# Interface mutations in a minibinder against protein-L-isoaspartate O-methyltransferase

The target was protein-L-isoaspartate O-methyltransferase.

Target sequence: MDITDFTAELLAFGEPTHFEPAFARIRNDLFARLAGHGFRAIALETDRVAALDGEFSHGFGELEANRQLLAWLREYNEAAAEPLTFHGFDAPTEMFSAPSPRTYLEHAGDYLGLDVDIAALTGDDERWSRPEAILDPAESPGASPEARELRVIADDLLMTLDARVEPAAHVARIHAIAGLDLLRYHAASARPGDRDTRIARLAGVRAVIMARNLLDIHASQPGRTLVFAHNAHLGSGAGAIVASRLGDRYAFIAGSLGHSEALGLGEPAADTCEGHLQRDTDGWQLTAEIPAGHTREDADYRYAPLTRELLDSADAVLHIA

Starting binder sequence: MDDDDFSDDNMDLMFEFLIEMIRKYDPDIDEEGIDKMLRFFSTISLKPNPKVRKLFREWKRRR

Predicted starting complex, target first:
Amino acid sequence: MDITDFTAELLAFGEPTHFEPAFARIRNDLFARLAGHGFRAIALETDRVAALDGEFSHGFGELEANRQLLAWLREYNEAAAEPLTFHGFDAPTEMFSAPSPRTYLEHAGDYLGLDVDIAALTGDDERWSRPEAILDPAESPGASPEARELRVIADDLLMTLDARVEPAAHVARIHAIAGLDLLRYHAASARPGDRDTRIARLAGVRAVIMARNLLDIHASQPGRTLVFAHNAHLGSGAGAIVASRLGDRYAFIAGSLGHSEALGLGEPAADTCEGHLQRDTDGWQLTAEIPAGHTREDADYRYAPLTRELLDSADAVLHIA
Amino acid sequence: MDDDDFSDDNMDLMFEFLIEMIRKYDPDIDEEGIDKMLRFFSTISLKPNPKVRKLFREWKRRR
Repeated sequence: MDITDFTAELLAFGEPTHFEPAFARIRNDLFARLAGHGFRAIALETDRVAALDGEFSHGFGELEANRQLLAWLREYNEAAAEPLTFHGFDAPTEMFSAPSPRTYLEHAGDYLGLDVDIAALTGDDERWSRPEAILDPAESPGASPEARELRVIADDLLMTLDARVEPAAHVARIHAIAGLDLLRYHAASARPGDRDTRIARLAGVRAVIMARNLLDIHASQPGRTLVFAHNAHLGSGAGAIVASRLGDRYAFIAGSLGHSEALGLGEPAADTCEGHLQRDTDGWQLTAEIPAGHTREDADYRYAPLTRELLDSADAVLHIA
Repeated sequence: MDDDDFSDDNMDLMFEFLIEMIRKYDPDIDEEGIDKMLRFFSTISLKPNPKVRKLFREWKRRR
């Protein structure tokens, strides 16, 4: 099948790992084609605020394909009657940490002339950003009286910014969203519970953040959007939430990987989902034929294998041999 | 030293360090628990905040 056969307003392309750059290269080639088929936006799994400045979070700025994407967008937009837009839809969270909401809320508050000392409520940035704040509920500021007060302030800022129509208010609004997102992520981190419960809470909060950002991006601009992120966010989590709102206006292409030198990943066993795809693939392929087979078990935590659950959510598979 | 450059050659070392950080705050964690945490973190980013990166560089230097 061809990528232009999809009619969804949000077309999601997932990768099974962040550690294989070939997915981002193929994404760029596909988006360049899709720009001629009513696509006006690309949204990546990166911090929404960083994306306003043409930057990446989470180390993704180190990928040459991501830098090449931004350069290509700039060149395209110099000549285009209808410019393309670049978005991030993730929160500014990190592996062991999430930053203080302070600078995000100060940006929005300063724009509106808010007479509240945000820094007095947040305290030192390290109080939020240290690994203990995520790894140990007792060390989290997320349930403090100050954090609760900041959530009310952030909500009031958003209500006020939603009434504005000038472009600078849109930028301020995105900062207020990021501040509120961090407050909610930290609130989840502060709740006690066993490890599995705490991981599920954080993953759930991040999924809601991503979904709300995607729906906001979808509502805020015309045309169709290519979404690119880890499979884990697009087949369940954020993708499931978006699909519940948009129905068939959301479509998901699961990314699949055969061999990878970057991961030390050898050829997939023939009876795995990836193995079935590997037999028929030279380079890469896009297929609506969902593979049969077992879950691949020859990779470590860096690689998310195709599972029946993931494939049940997918409209197609893009397999790289 | 490149504070922002976690090369592919350093990825295994970085995840060894992340396991040590996890065990510091959850010393009873089993291998299944470590795997779940690493998978969760691997869907977020390749590099931690600057303070954790500084601790990683100190740990790596002492190996």

All structures and binding outcomes described here were predicted computationally, and none was measured.

## The binder helices and the loop at position 46

The first design, Asp4Gln with Met11Arg, was likely a wash, and the starting binder remained the template, the best design so far. Position 4, in a binder loop, made no lasting target contact in either form. In helix 1, Met11 had rested against target Phe19, whereas arginine placed a positive charge near target Arg302. This unpromising exchange had no evident cost, suggesting that position 11 contributed little.

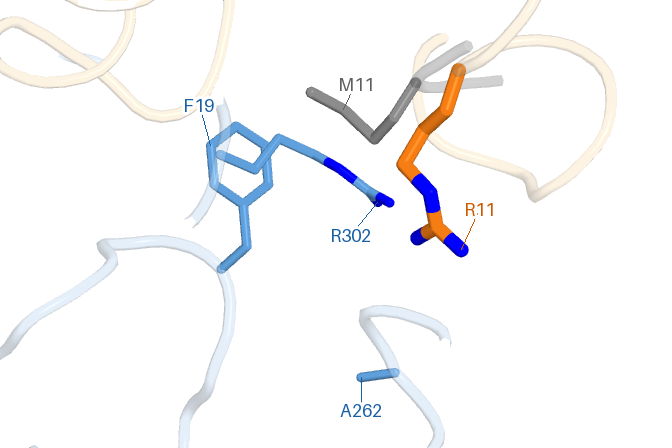
Met11Arg near target Phe19 and Arg302, with the old side chain in gray, the new one in orange and target residues in blue. Each close-up shows one of several predicted models, with close polar atoms joined by dashes; only those that persist from model to model count as bonds in the text.

The Phe41Val variant, modelled in complex with the target, was seemingly no different as a binder. Phenylalanine at this helix 2 position lay against target Met95 and Phe96, and the smaller valine reached both as well. An aromatic ring therefore appeared unnecessary for this hydrophobic contact, and the template was retained.

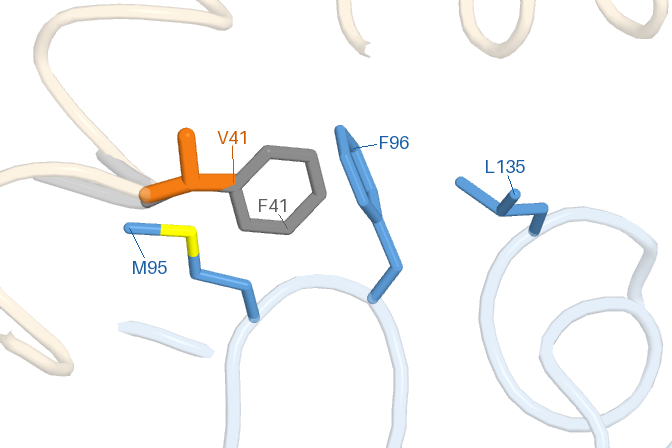
Phe41Val beside target Met95, Phe96 and Leu135.

Predicted affinity after Leu18Gly and Leu46Met was unchanged, and neither was kept. In helix 1, glycine gave up most of the contact that Leu18 had made with target Met95 and Phe96. In the loop following helix 2, Met46 preserved the backbone hydrogen bond to target His58 but exchanged target Phe19 for Phe60 and Leu63. Binder Phe41 also reached target Leu135, so gains may have offset losses.

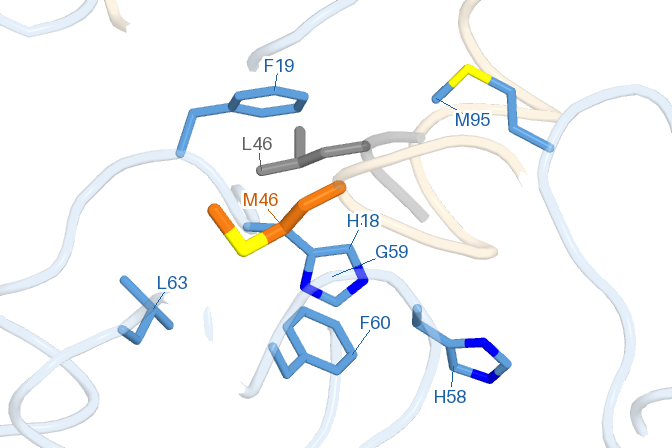
Leu46Met among target Phe19, His58, Phe60 and Leu63.

The binder with Leu46Ile and Lys51Glu was a stronger predicted hit and became the template. Ile46 kept the backbone bond to target His58 and the contact with Phe19, while extending to His18, Gly59, Phe60 and Leu63. In helix 3, Glu51 replaced a salt bridge to target Glu126 with a pairing of like charges. The fuller fit of the branched isoleucine was the more plausible source of the gain, although neither mutation was tested alone.

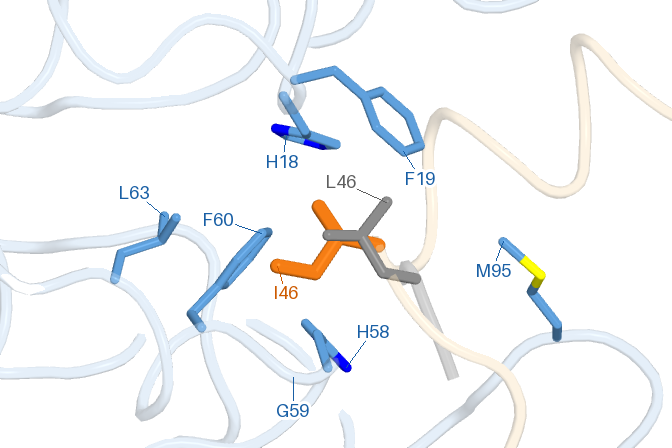
Leu46Ile among target His18, Phe19, His58, Gly59, Phe60 and Leu63.

## Helix 2 and its flanking contacts

When Tyr25Val and Phe40Leu were introduced, predicted affinity fell, and both were discarded. In helix 1, Tyr25 had hydrogen-bonded to target Glu132 and lain against it and Leu135; valine, lacking a hydroxyl, retained only Leu135. In helix 2, Phe40 had covered target Ile199, Leu202 and Ala203, of which leucine reached only Ile199. Both smaller side chains thus covered less of the target, and either could have caused the decline.

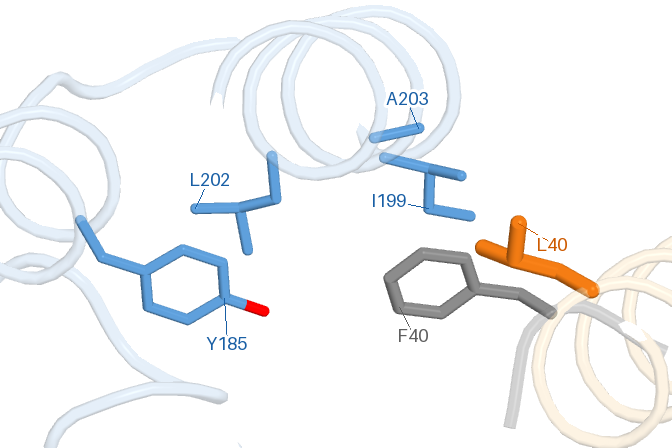
Phe40Leu facing target Ile199, Leu202 and Ala203.

The Leu38Trp and Arg39Val mutations together compromised predicted affinity and were not adopted. Trp38 maintained the helix 2 contact with target Tyr301 and added Phe96. Val39, however, only grazed Tyr301 and lacked the arginine's hydrogen bond to the backbone of target Tyr303. Binder Ser42 also lost its bond to the Tyr301 backbone. The bulky indole or the poorly helix-forming valine may have unsettled the helix against this target loop.

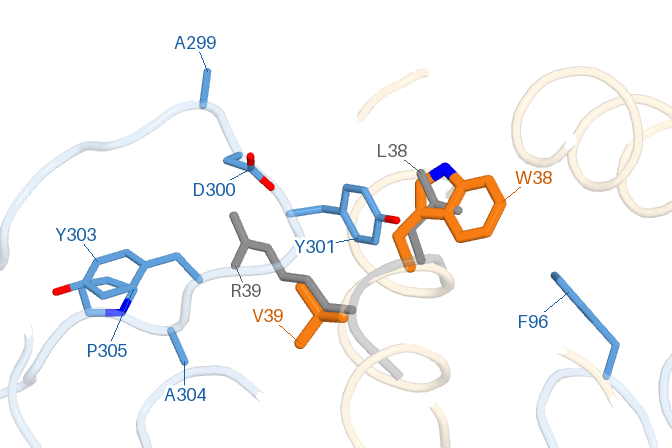
Leu38Trp and Arg39Val near target Phe96, Tyr301 and Tyr303.

Arg39Ala with Phe41Gln was likely neutral, leaving the template in place. Ala39 lost the bond to target Tyr303 and most of the contact with Tyr301. Gln41 stayed against target Met95 and Phe96, and its amide added a hydrogen bond to the Phe96 backbone, while the backbone of binder Ile44 gained one to target His58. Either the arginine was dispensable or the new bonds compensated for it.

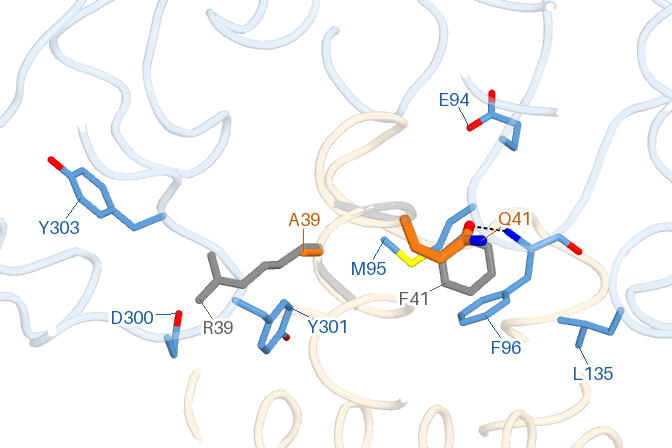
Phe41Gln and Arg39Ala with target Met95, Phe96, Tyr301 and Tyr303.

Modelled with the target, the variant carrying Arg39Asp and Phe40Trp was seemingly a weaker binder and was set aside. Like valine and alanine, Asp39 scarcely reached target Tyr301 and made no bond to Tyr303. Trp40 retained target Ile199 and Leu202 but not Ala203. Binder Ile44 gained contact with target Met95, but the backbone of binder Thr43 lost its bond to target His18. The charge reversal, the larger ring or both may have been responsible.

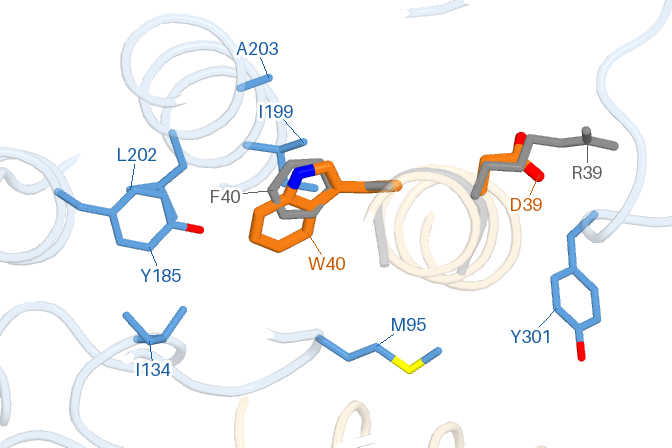
Phe40Trp and Arg39Asp with target Ile199, Leu202, Ala203 and Tyr301.

Computed affinity after Asp35Ser and Ser45Met was reduced, so the template stood. Asp35, in helix 2, had only brushed target Tyr301, and serine made no lasting contact. In the adjoining loop, Met45 lay against target His58 and Met95 but could not reproduce the hydrogen bond from Ser45 to the Met95 backbone. Binder Ile46 also lost target His18, Phe19 and Gly59, suggesting that a longer neighbour displaced the loop.

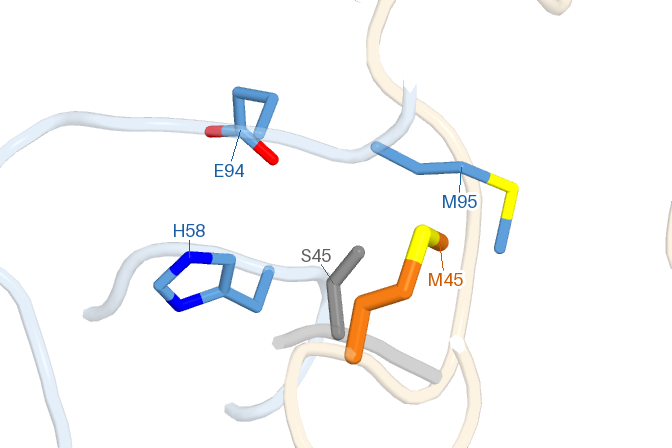
Ser45Met beside target His58, Glu94 and Met95.

## Around target Met95, Phe96 and Glu62

The binder with Met14Phe and Phe41Gln was a far stronger predicted hit than the template, and both mutations were carried forward. In helix 1, Met14 had made no stable target contact, whereas phenylalanine reached target Met95. Gln41 relinquished Met95 but remained against target Phe96 and again bonded to its backbone. Among other shifts, binder Met37 moved from target Arg195 to Phe96, and binder Thr43 gained a hydrogen bond to target Arg206. Since Phe41Gln had been neutral alongside Arg39Ala, the gain may have come from Phe14, from glutamine with Arg39 intact, or from their combination.

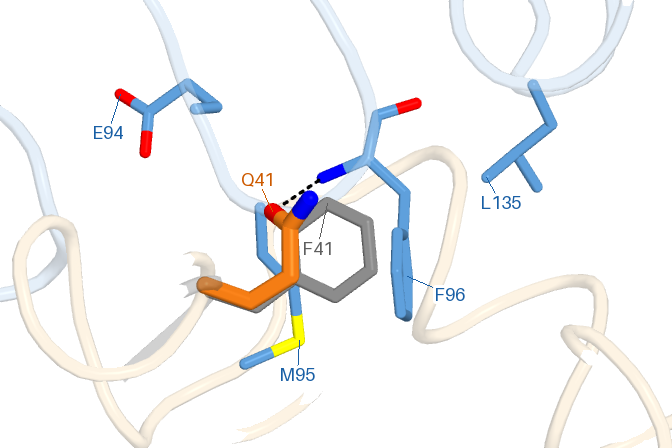
Phe41Gln beside target Glu94, Met95 and Phe96.

When Lys47Ser alone was put into the binder, predicted affinity fell sharply, and lysine was retained. This loop residue had laid its chain against target Phe19 and formed a salt bridge with Glu62. The short, neutral serine did neither, and a backbone bond to target His58 apparently failed to compensate. Contacts also shifted in the helices, where binder Phe40 exchanged target Leu202 for Met95. The position seemed to require length, positive charge or both.

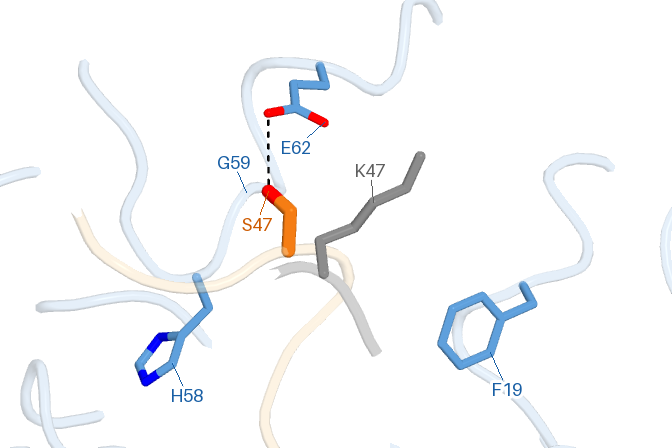
Lys47Ser near target Phe19, His58 and Glu62.

The Leu18Ile and Gln41Met mutations severely compromised predicted affinity and were rejected. Ile18 still touched target Phe96. Met41 contacted target Met95 and Phe96 but had no amide to bond with the Phe96 backbone, and binder Ile22 and Met37 both lost contact with Phe96. The missing bond may have mattered in this template, although a β-branched residue at position 18 could also have disturbed helix 1.

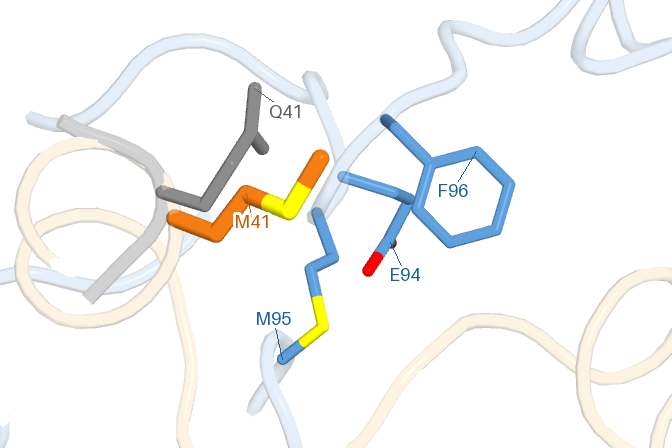
Gln41Met beside target Glu94, Met95 and Phe96.

Asn49Gly was likely an improvement and entered the template. Asparagine, in the loop before helix 3, had touched target Glu94 and hydrogen-bonded to the Met95 backbone, whereas glycine merely skimmed Glu94. These local losses did not explain the gain. Glycine's backbone freedom may have let the helices settle differently: binder Leu18, Met37 and Leu38 gained target Met95, Arg195 and Phe96, respectively, although binder Met37 lost target Ile199 and binder Val52 lost target Met95.

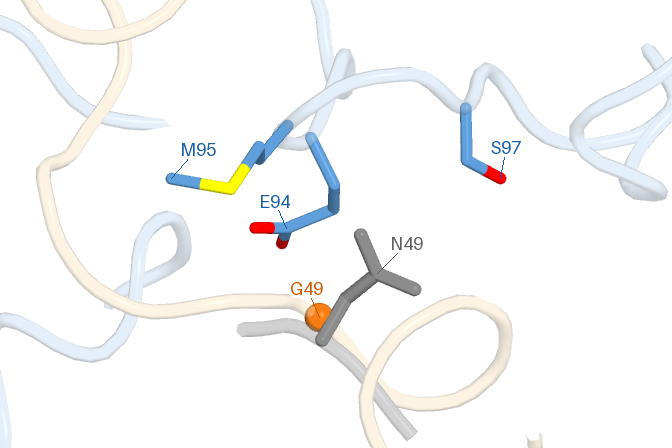
Asn49Gly near target Glu94, Met95 and Ser97.

The modelled variant with Lys47Tyr and Glu51Gly was seemingly a far weaker binder and was not kept. Tyr47 lay against target Gly59 and Glu62 and made a backbone bond to His58, but lost the salt bridge and the Phe19 contact. In this template, binder Glu51 had touched target Ser97 and hydrogen-bonded to Ser129, and glycine did neither. Both mutations may have contributed, but the resemblance to Lys47Ser again pointed to the lysine.

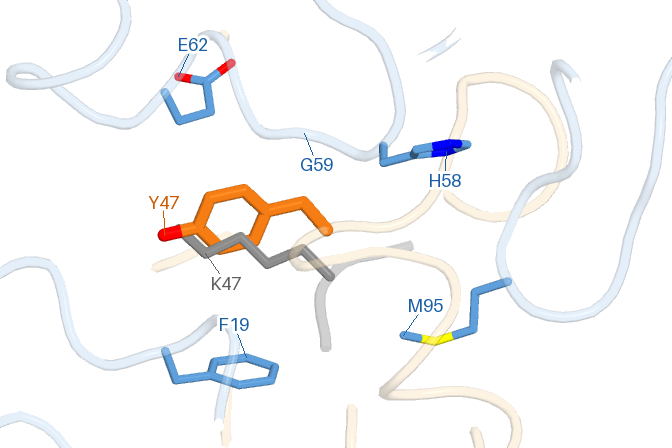
Lys47Tyr among target Phe19, His58, Gly59 and Glu62.

## The target-facing side of helix 1

Expected affinity after Asp3Gly and Phe15Ala was unchanged, as was the template. Position 3, in the binder's N-terminal loop, had no persistent target contact before or after. Alanine removed most of the contact between binder Phe15 and target Tyr301. That ring appeared dispensable, perhaps because helix 2 also engaged Tyr301.

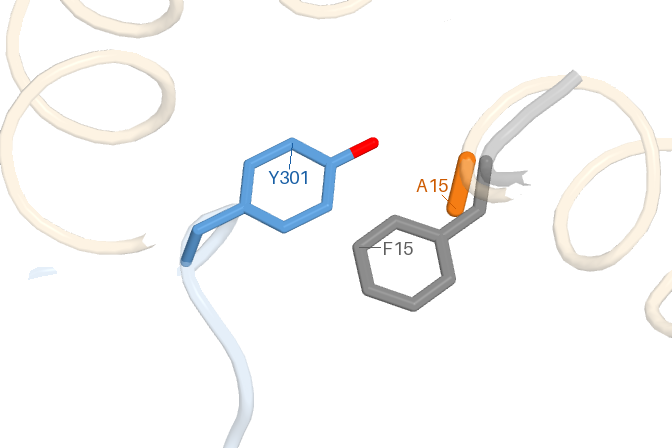
Phe15Ala beside target Tyr301.

The binder with Leu18Tyr and Met21Arg was a far weaker predicted hit than the template and was discarded. Tyr18 still contacted target Met95 and Phe96. Binder Met21 had rested on target Phe96 and Leu135, whereas arginine only brushed Glu132 and Leu135. Despite some gains at binder Gln41 and Ile46, binder Phe14 lost target Met95, and binder Ile22 and Met37 lost target Phe96. Added bulk, added charge or both probably disrupted this hydrophobic cluster.

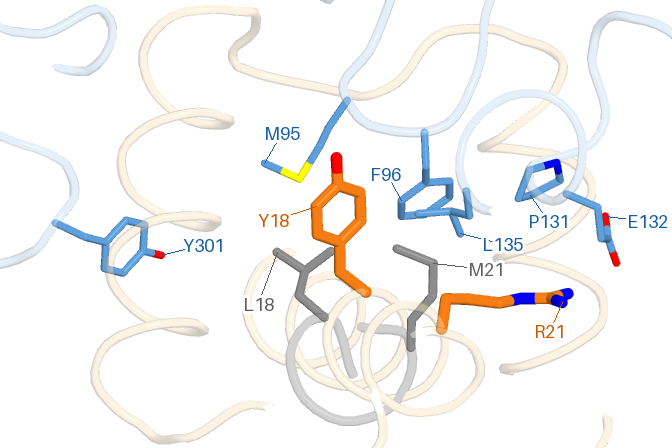
Met21Arg and Leu18Tyr with target Met95, Phe96, Glu132 and Leu135.

## The interface as a whole

The best design carried Met14Phe, Phe41Gln, Leu46Ile, Asn49Gly and Lys51Glu. It was predicted to bind far better than the starting binder, and its interface was modelled with confidence.

Final binder sequence: MDDDDFSDDNMDLFFEFLIEMIRKYDPDIDEEGIDKMLRFQSTISIKPGPEVRKLFREWKRRR

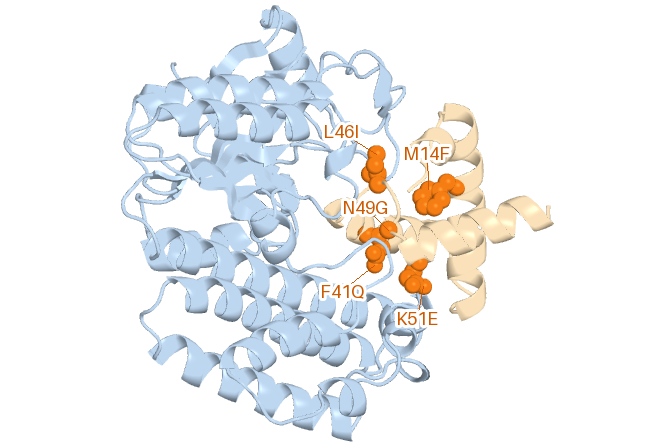
The final complex, with the target in pale blue, the binder in pale orange and side chains that differ from the start as orange spheres.

Overall, the predictions favored a hydrophobic surface around target Met95 and Phe96, supplied by binder Phe14, Leu18, Met21, Ile22, Met37 and Leu38, with Gln41 bonding to the target backbone. Beside it, they favored binder Tyr25 against target Glu132, and binder Phe40 against target Ile199, Leu202 and Ala203. In the binder loop, the preferred arrangement was a small polar residue at 45, isoleucine at 46, lysine at 47 to pair with target Glu62, and glycine at 49. Of these preferences, only the last two rested on single mutations.

The predictions argued most directly against replacing Lys47. Paired mutations also cautioned against charge at binder position 21, a smaller residue at 25, added bulk at 38 or 45, resizing Phe40, and removing the Gln41 amide once Phe14 was present. Binder positions 3, 4, 11 and 15 tolerated the substitutions tried.